A nanobody against the helical face of YybR

The binder in this study, a nanobody, covered a largely helical patch of the HTH-type transcriptional regulator YybR, where nonpolar side chains lie among polar and charged ones. All structures and outcomes described here were computed from models of the interface, and none was measured.

Target sequence: MDLPTPPQQPGTSADCRPISQMLGRIGDKWTIMTITMLLDGPKRFNELRRAIGGISQQMLTRTLRALENDGLVSRRVYPTIPPQVEYSLTTLGKSLAEPLTQLTAWVLQNIAEVERNRSKAADSSVD

Starting nanobody: QVQLQESGGGLVQAGGSLTLSCAVSGLTSDYFAIGWFRQAPGKEREFVAAISLSDGTTYYTDSVKGRFTISRDNAKNTVFLQMNSLKPEDTAVYYCAAEPRLGRPLSDREKLYPYWGQGTQVTVSS

Computed backbone of the complex, before any changes:
């Protein structure tokens, strides 16, 4: 989602592109589900994959990499044989979970109305 | 509008029992958990117990395990906190709160609960 550019004052310009890109990343269902599953502590890759359900290995890898790049998830390698890798939320990542939880509550409260509206729109398009 | 209303607070002697109720209205599904938190005078609010409305899964803080029981009615409109073997340190304002639960474990973090009740006072005399 691109945020509208605010009215420009003389000699200034605002670029909302980084904000829009971040909103796009955190609006992804796999991102939201990954953050949610890490709320109760660190998890290994296959634990996350099983907990999320329906996510491919490639998609979870991509999601975790993006979250690491944004500083929302950290990766820890334990020096065992074989090495064990755990993922956990950073302090920044935990702070994001709060608004995501409120967004989830909104979806749960309104999904029935949204689905009714989508059915009406689909029926109109078929006409 | 989601609304949570606590009741059942009061004064009770140490070793006694009390049942708190949380009346829940306005939730459009059972994909929520209801949690109890408490705040003693001069202290930060702390988690007590939570229950999933959909499957009845429960979670308790260590200090209340074996003494407190959280439950829900069949209509999933009321959550109860049965408090047995009460101690003076259980004295607090008790709040119920609701959070969405989509496949993750129940949370003891108050910042993850978007909906809150007004609180009910529980006083345990020695």
């Amino acid at each position: 989602m691109d945020l509208p550019t605010p009215p420009q004052q003389p000699g200034t310009s605002a670029d909302c592109r980084p904000i829009s890109q971040m909103l796009g990343r955190i609006g992804d269902k796999w991102t939201i589900m990954t953050i949610t599953m890490l709320l109760d502590g660190p998890k290994r890759f296959n634990e996350l994959r099983r907990a999320i359900g329906g996510i491919s290995q490639q998609m979870l890898t991509r999601t975790l990499r993006a979250l690491e790049n944004d500083g929302l998830v950290s990766r820890r390698v334990y020096p065992t044989i074989p090495p064990q890798v755990e993922y956990s939320l950073t302090t920044l990542g935990k702070s994001l979970a709060e608004p995501l939880t409120q967004l989830t509550a909104w979806v749960l409260q309104n999904i029935a109305e949204v689905e009714r509206n989508r059915s009406k729109a689909a029926d109109s398009s078929v006409d | 509008q989601v609304q949570l209303q606590e009741s059942g607070g009061g004064l009770v002697q140490a070793g006694g029992s009390l049942t708190l109720s949380c009346a829940v209205s306005g939730l459009t599904s059972d994909y929520f958990a209801i949690g109890w938190f408490r705040q003693a005078p001069g202290k930060e609010r702390e988690f007590v117990a939570a229950i999933s409305l959909s499957d009845g899964t429960t979670y308790y803080t260590d200090s209340v395990k074996g003494r407190f029981t959280i439950s829900r009615d069949n209509a999933k409109n009321t959550v109860f906190l049965q408090m047995n073997s009460l101690k003076p340190e259980d004295t607090a304002v008790y709040y119920c709160a609701a959070e969405p639960r989509l496949g993750r474990p129940l949370s003891d973090r108050e910042k993850l609960y978007p909906y809150w009740g007004q609180g009910t006072q529980v006083t345990v005399s020695s």

Numbering runs sequentially along each chain, without an antibody scheme. At the start, the binder's CDR1 loop lay against target A105, L108 and Q109, while CDR3 stretched from target L108 across T104 and T101 to T36, L39 and D40. Each trial made its swaps in the best design so far and was compared with it.

In trial 1, introducing Y31G and F32Y in CDR1 was predicted to lower binding sharply. Binder Y31 had rested on target L108, and F32 on target A105, L108 and Q109. The variant could not be placed reliably on the target. Glycine removes one ring and tyrosine adds a hydroxyl to the other, so either might have spoiled the nonpolar cover over that leucine.

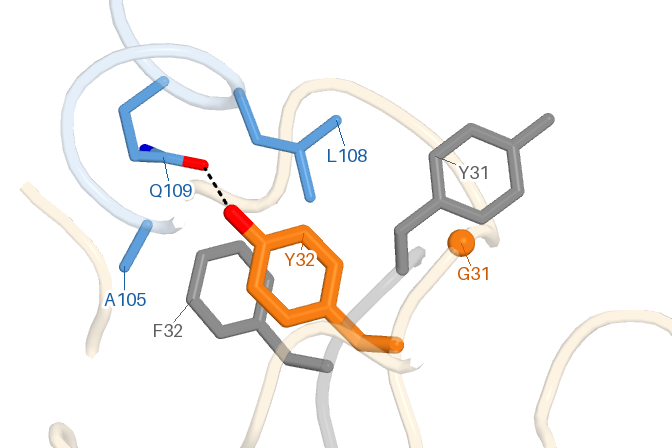
Binder swaps Y31G and F32Y near target A105, L108 and Q109, with old side chains gray, new ones orange and target residues blue. The close-ups each come from a single predicted structure, whose polar contacts are dashed; the description keeps to bonds found in a majority of the models.

The trial 2 variant, G26E in CDR1 with R104F in CDR3, behaved in the model as a badly compromised binder. The backbone of binder G26 had hydrogen-bonded to target Q109, and binder R104 had leaned on target T36 and L39. No dependable pose emerged. Glutamate may have restricted a backbone that needed glycine's freedom, or the rigid phenyl ring may have fitted poorly.

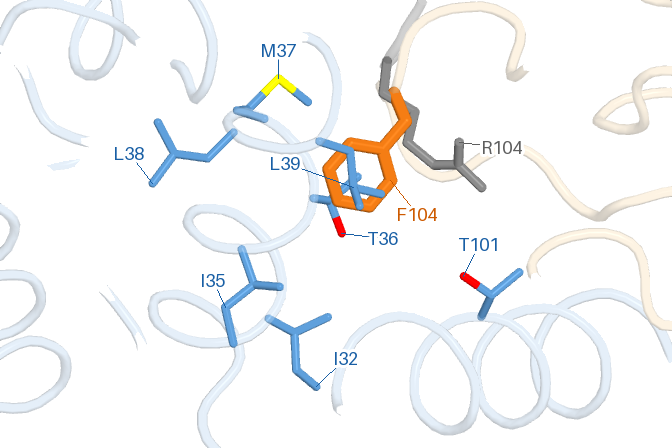
R104F among target T36, M37 and L39, with the variant laid onto the earlier design's pose.

Trial 3 built S29L in CDR1 and K111R in CDR3 into the best design so far, and the result was predicted to be much the weaker binder. Binder S29 had only grazed target L108 and Q109, while K111 lay against target E98. The variant's position was uncertain. Arginine keeps the positive charge, and the old contacts do not explain so large a loss.

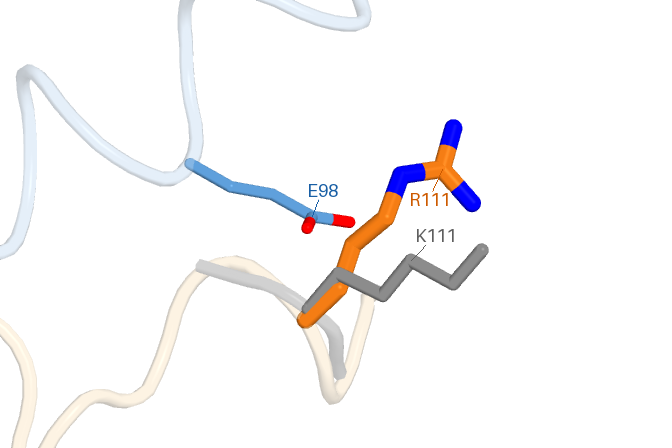
K111R beside target E98.

In trial 4, the variant with T28L in CDR1 and P114I in CDR3 showed better predicted binding. Binder T28 had made several hydrogen bonds to target L108 and Q109. Leucine kept only the backbone bond to Q109 and still nestled against that residue. Binder P114 had hardly reached the helix, whereas isoleucine settled on target Q102 and A105.

Elsewhere, binder S29 met target L108 and binder K111 formed a salt bridge with target E98, although binder L112 and Y115 lost their packing on target A97 and A105, respectively. Added nonpolar contact plausibly outweighed the lost bonds, but neither swap was tested alone. Both were carried forward.

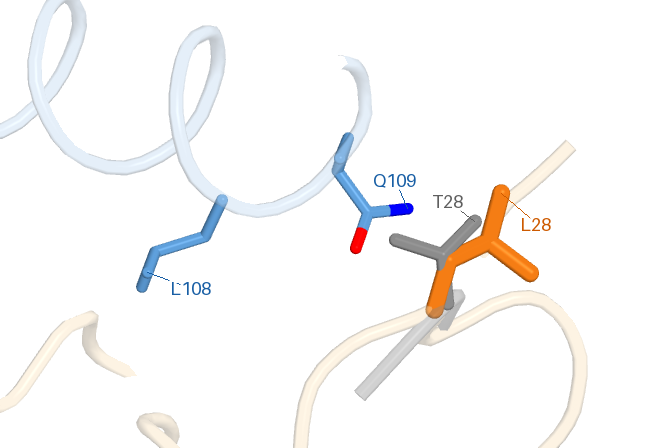
T28L beside target L108 and Q109.

Once L112F and I114F were introduced into CDR3 in trial 5, the nanobody became a far weaker binder in the prediction. Binder L112 had sat against target L39 and T101, and I114 against target Q102 and A105. With no trustworthy pose to inspect, one can only infer that at least one ring was too bulky for its place.

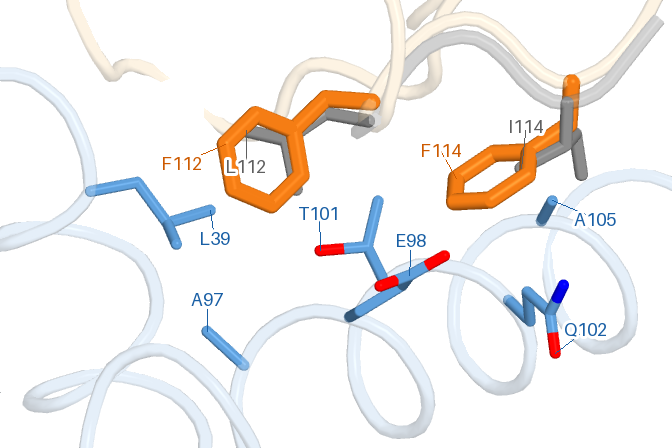
L112F and I114F near target L39, T101, Q102 and A105.

In trial 6, introducing Y31G and F32N in CDR1 was expected to cut binding severely. The pair removed both binder rings from target L108, and the model found no convincing placement. Small, polar asparagine is a poor substitute for phenylalanine against a leucine. However, trials 1 and 6 shared Y31G, which alone could account for both losses.

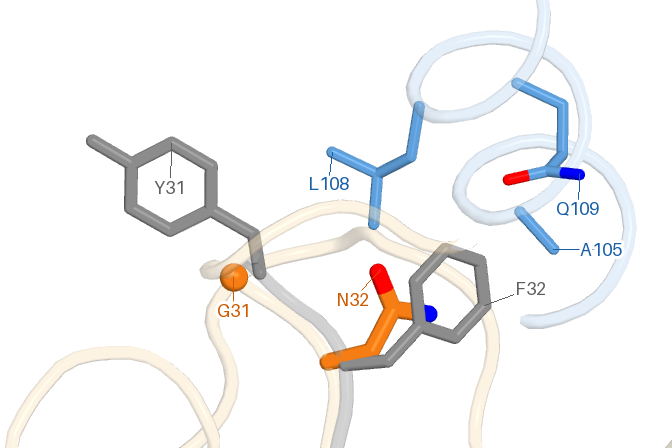
Y31G and F32N near target A105, L108 and Q109, with the variant laid onto the earlier design's pose.

The trial 7 variant, R104D and Y115S in CDR3, behaved as a greatly impaired binder in the calculation. Binder R104 had lain along target T36, M37 and L39, while Y115 merely brushed target A105 and Q109. The complex could not be modelled with confidence. Short, charged aspartate probably suited that mostly nonpolar patch badly, though the tyrosine may also have supported the loop.

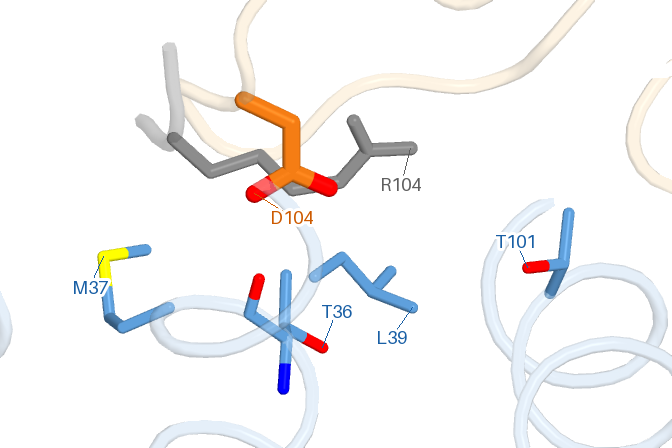
R104D near target T36, M37, L39 and T101.

Trial 8 combined R104L and I114G in CDR3, giving what was computed to be by far the weaker binder. Leucine offered a nonpolar side chain where binder R104 had met target T36, M37 and L39, while glycine removed the side chain that had covered target Q102 and A105. No reliable pose was found, and the two effects could not be separated.

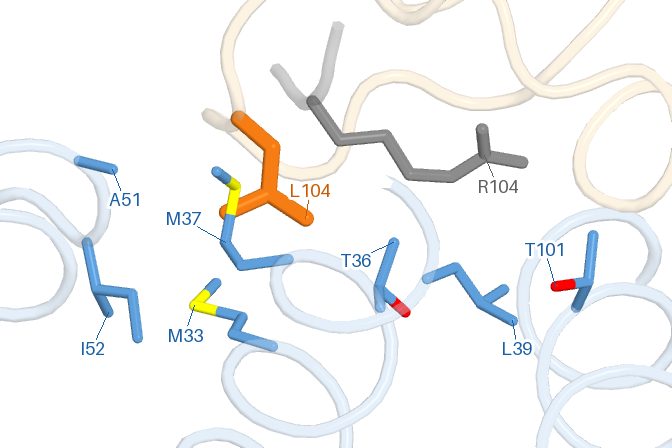
R104L near target M33, T36, M37, L39 and I52.

In trial 9, the variant with L27I and S29N in CDR1 showed much poorer predicted binding. Binder L27 had skimmed target Q109, and S29 had touched target L108. The variant had no well-defined placement. Since both leucine and asparagine at binder position 29 had now appeared in large losses, space there may have been tight, though neither was tried alone.

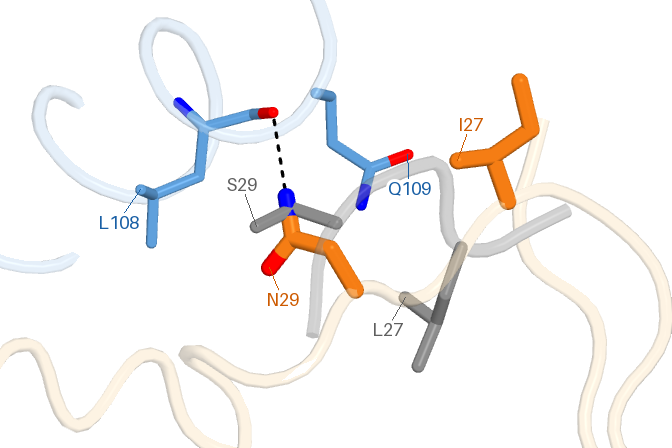
L27I and S29N near target L108 and Q109.

With L28V in CDR1 and G103Y and P105V in CDR3, the trial 10 nanobody became a weaker binder in the model. Binder V28 kept leucine's contacts with target Q109, and V105 kept proline's contact with target D40. Binder G103 had scarcely met target M37, whereas tyrosine pressed against both T36 and M37. Meanwhile, binder R104 lost target T36 and L39, suggesting that the new ring gained its contacts at its neighbor's expense.

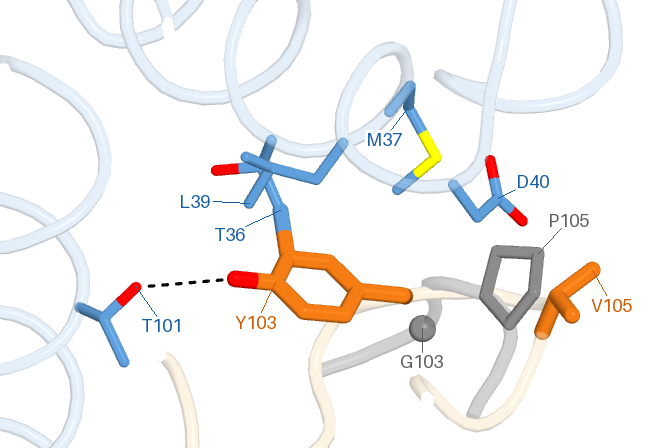
G103Y and P105V near target T36, M37, L39 and D40.

In trial 11, introducing R104L and S107G in CDR3 was predicted to raise binding. Where binder R104 had touched target T36, M37 and L39, leucine fitted among M33, T36, M37 and I52, a largely hydrophobic cluster well suited to it. Binder S107 had made no steady contact, and glycine only grazed target D40. Binder L102 also gained target M33, and binder P105 gained target M37 and A51, while the salt bridge from binder K111 to target E98 disappeared.

Both swaps were kept. Because R104L had also been in trial 8, that loss may have come from I114G, or the leucine may have needed the flexibility of G107.

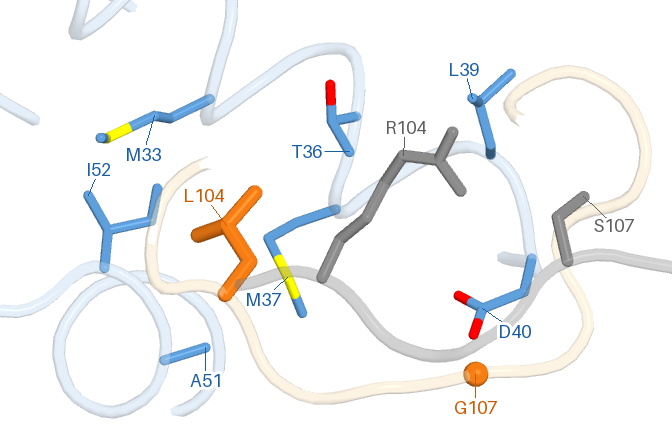
R104L and S107G near target M33, T36, M37, D40 and I52.

The trial 12 variant, L27T in CDR1 with P105Y in CDR3, behaved as a severely compromised binder in the prediction. Binder L27 had had little contact with target Q109, but P105 had been tucked against target M37 and A51. The model gave no firm pose. Tyrosine may have crowded that spot or loosened a turn held by proline, and threonine may have unsettled CDR1.

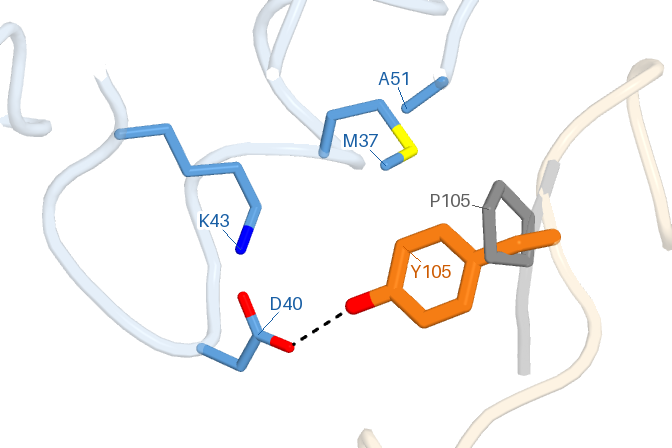
P105Y near target M37, D40, K43 and A51.

Trial 13 placed D108H and L112P in CDR3, and this variant was computed to be the stronger binder. Binder D108 had sat close to target D40, pairing two negative charges, and histidine removed that pairing while making only slight contact. Binder L112 had covered target T36, L39 and T101, whereas proline just brushed the latter two.

Binder R101 replaced R109 as the salt-bridge partner of target D40, and binder L102 gained target L108. Binder R109 lost target L39, and binder I114 lost target T101. Relief of charge repulsion is a plausible reason for the gain, although proline may also have helped shape the loop. Both swaps were carried forward.

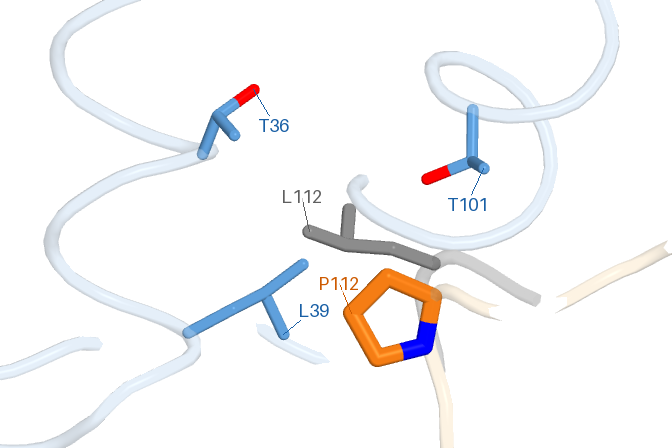
L112P near target T36, L39 and T101.

In trial 14, the variant with S29F in CDR1 and L102I and I114Y in CDR3 showed far poorer modelled binding. Binder S29 had touched target L108, binder L102 had bridged target M33, T104 and L108, and binder I114 had rested on target Q102. No credible pose remained. The rings echoed earlier losses with larger residues at binder positions 29 and 114, but isoleucine's branch near the backbone could also have disturbed the bridge.

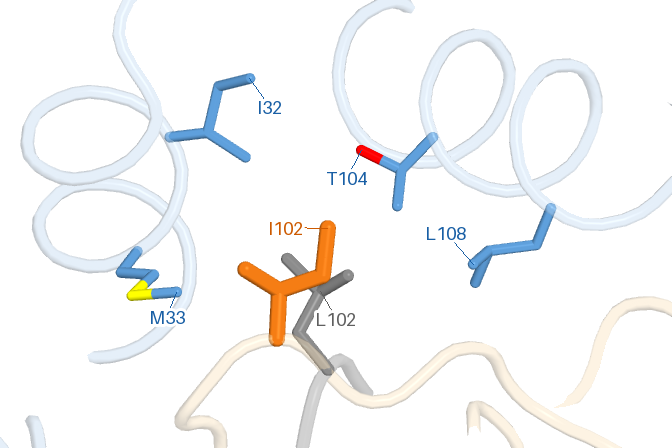
L102I near target I32, M33, T104 and L108.

Once P105I and R109V entered CDR3 in trial 15, the nanobody was predicted to become a much weaker binder. Isoleucine kept proline's contact with target A51 but lost M37. Valine still touched target D40 but lacked the hydrogen bond that binder R109 had made to its backbone. The salt bridge from binder R101 to target D40 also vanished, as did the contact of binder L104 with target I52, suggesting that the damage spread along the loop.

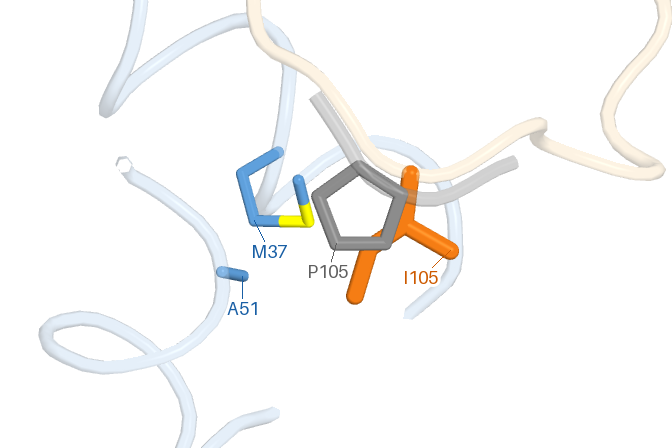
P105I beside target M37 and A51.

In trial 16, introducing L28P in CDR1 with P105L and Y115T in CDR3 was expected to lower binding steeply. Binder L28 had bonded through its backbone to target Q109, binder P105 had fitted against target M37 and A51, and binder Y115 had been at the fringe. The variant could not be positioned with any certainty. Adding a proline to one loop and removing one from the other may have distorted either.

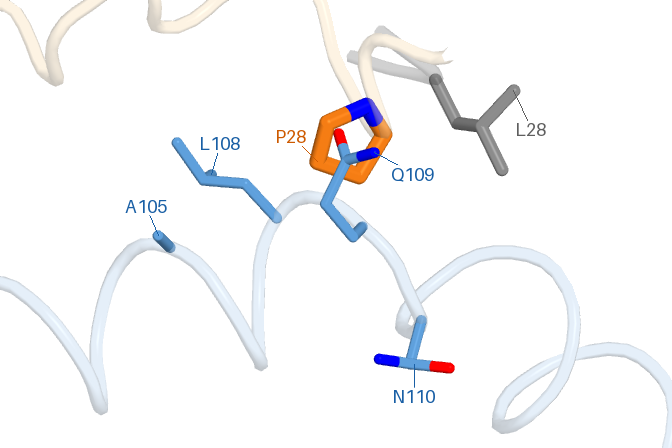
L28P near target A105, L108 and Q109, with the variant laid onto the earlier design's pose.

The trial 17 variant, T57S in CDR2 with R109N and K111T in CDR3, behaved as an improved binder in the model. Binder position 57 made no steady contact before or after. Binder R109 had touched target D40 and hydrogen-bonded to its backbone. Asparagine instead bonded to the backbone of target L39, lay against that residue, and used its own backbone to bond to D40.

Binder K111 had hardly met target K94 and E98, whereas threonine rested on target L39, and binder H108 gained a backbone hydrogen bond to target D40. The shorter side chains probably let the loop sit more snugly here. All three swaps were kept.

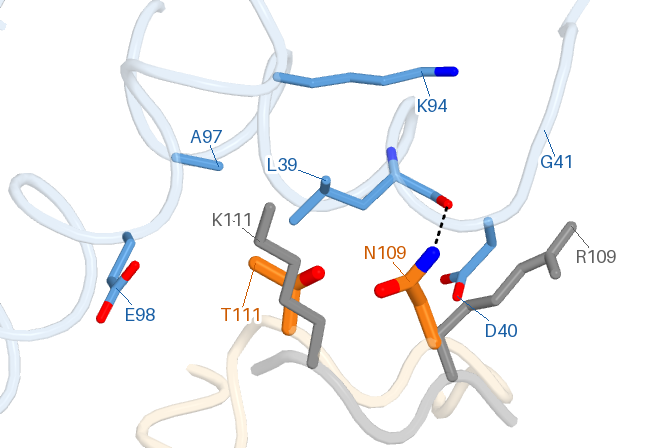
R109N and K111T near target L39, D40, K94 and E98.

The best design overall came from trial 17 and carried T28L, T57S, R104L, S107G, D108H, R109N, K111T, L112P and P114I. Its interface was modelled with confidence, and it was predicted to bind far better than the starting nanobody.

Final nanobody: QVQLQESGGGLVQAGGSLTLSCAVSGLLSDYFAIGWFRQAPGKEREFVAAISLSDGSTYYTDSVKGRFTISRDNAKNTVFLQMNSLKPEDTAVYYCAAEPRLGLPLGHNETPYIYWGQGTQVTVSS

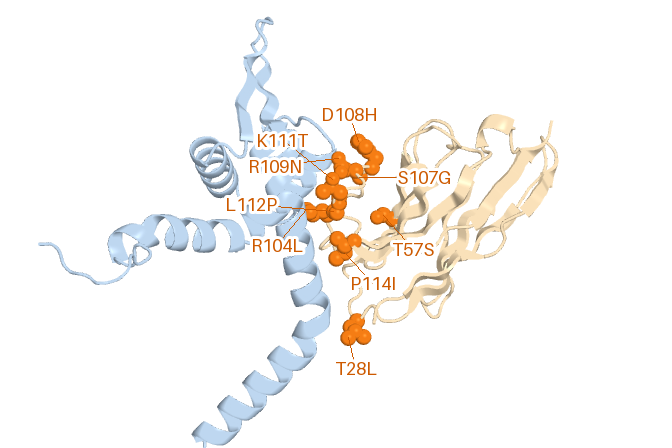
The whole final complex, with the target pale blue, the binder pale orange and side chains that differ from the start as orange spheres.

The predictions favored keeping binder Y31 and F32 over target L108, with a small S29 beside them and backbone hydrogen bonds from binder G26 and L28 to target Q109. Along the same helix, they favored compact nonpolar residues: binder P100 on target T101, T104 and A105, binder L102 between target M33 and L108, and binder I114 on target T101 and Q102. The target cluster of M33, T36, M37, A51 and I52 was best served by leucine at binder position 104 and proline at 105. Around target L39 and D40, the preferred binder residues were R101 for a salt bridge, H108 and N109 for hydrogen bonds, and T111 and P112 for close packing.

Because swaps always came in groups, the cautions are inferences. The predictions argued against a negative charge near target D40, stripping the CDR1 rings, replacing binder P105, enlarging binder S29 or G103, and putting glycine or an aromatic ring at binder position 114.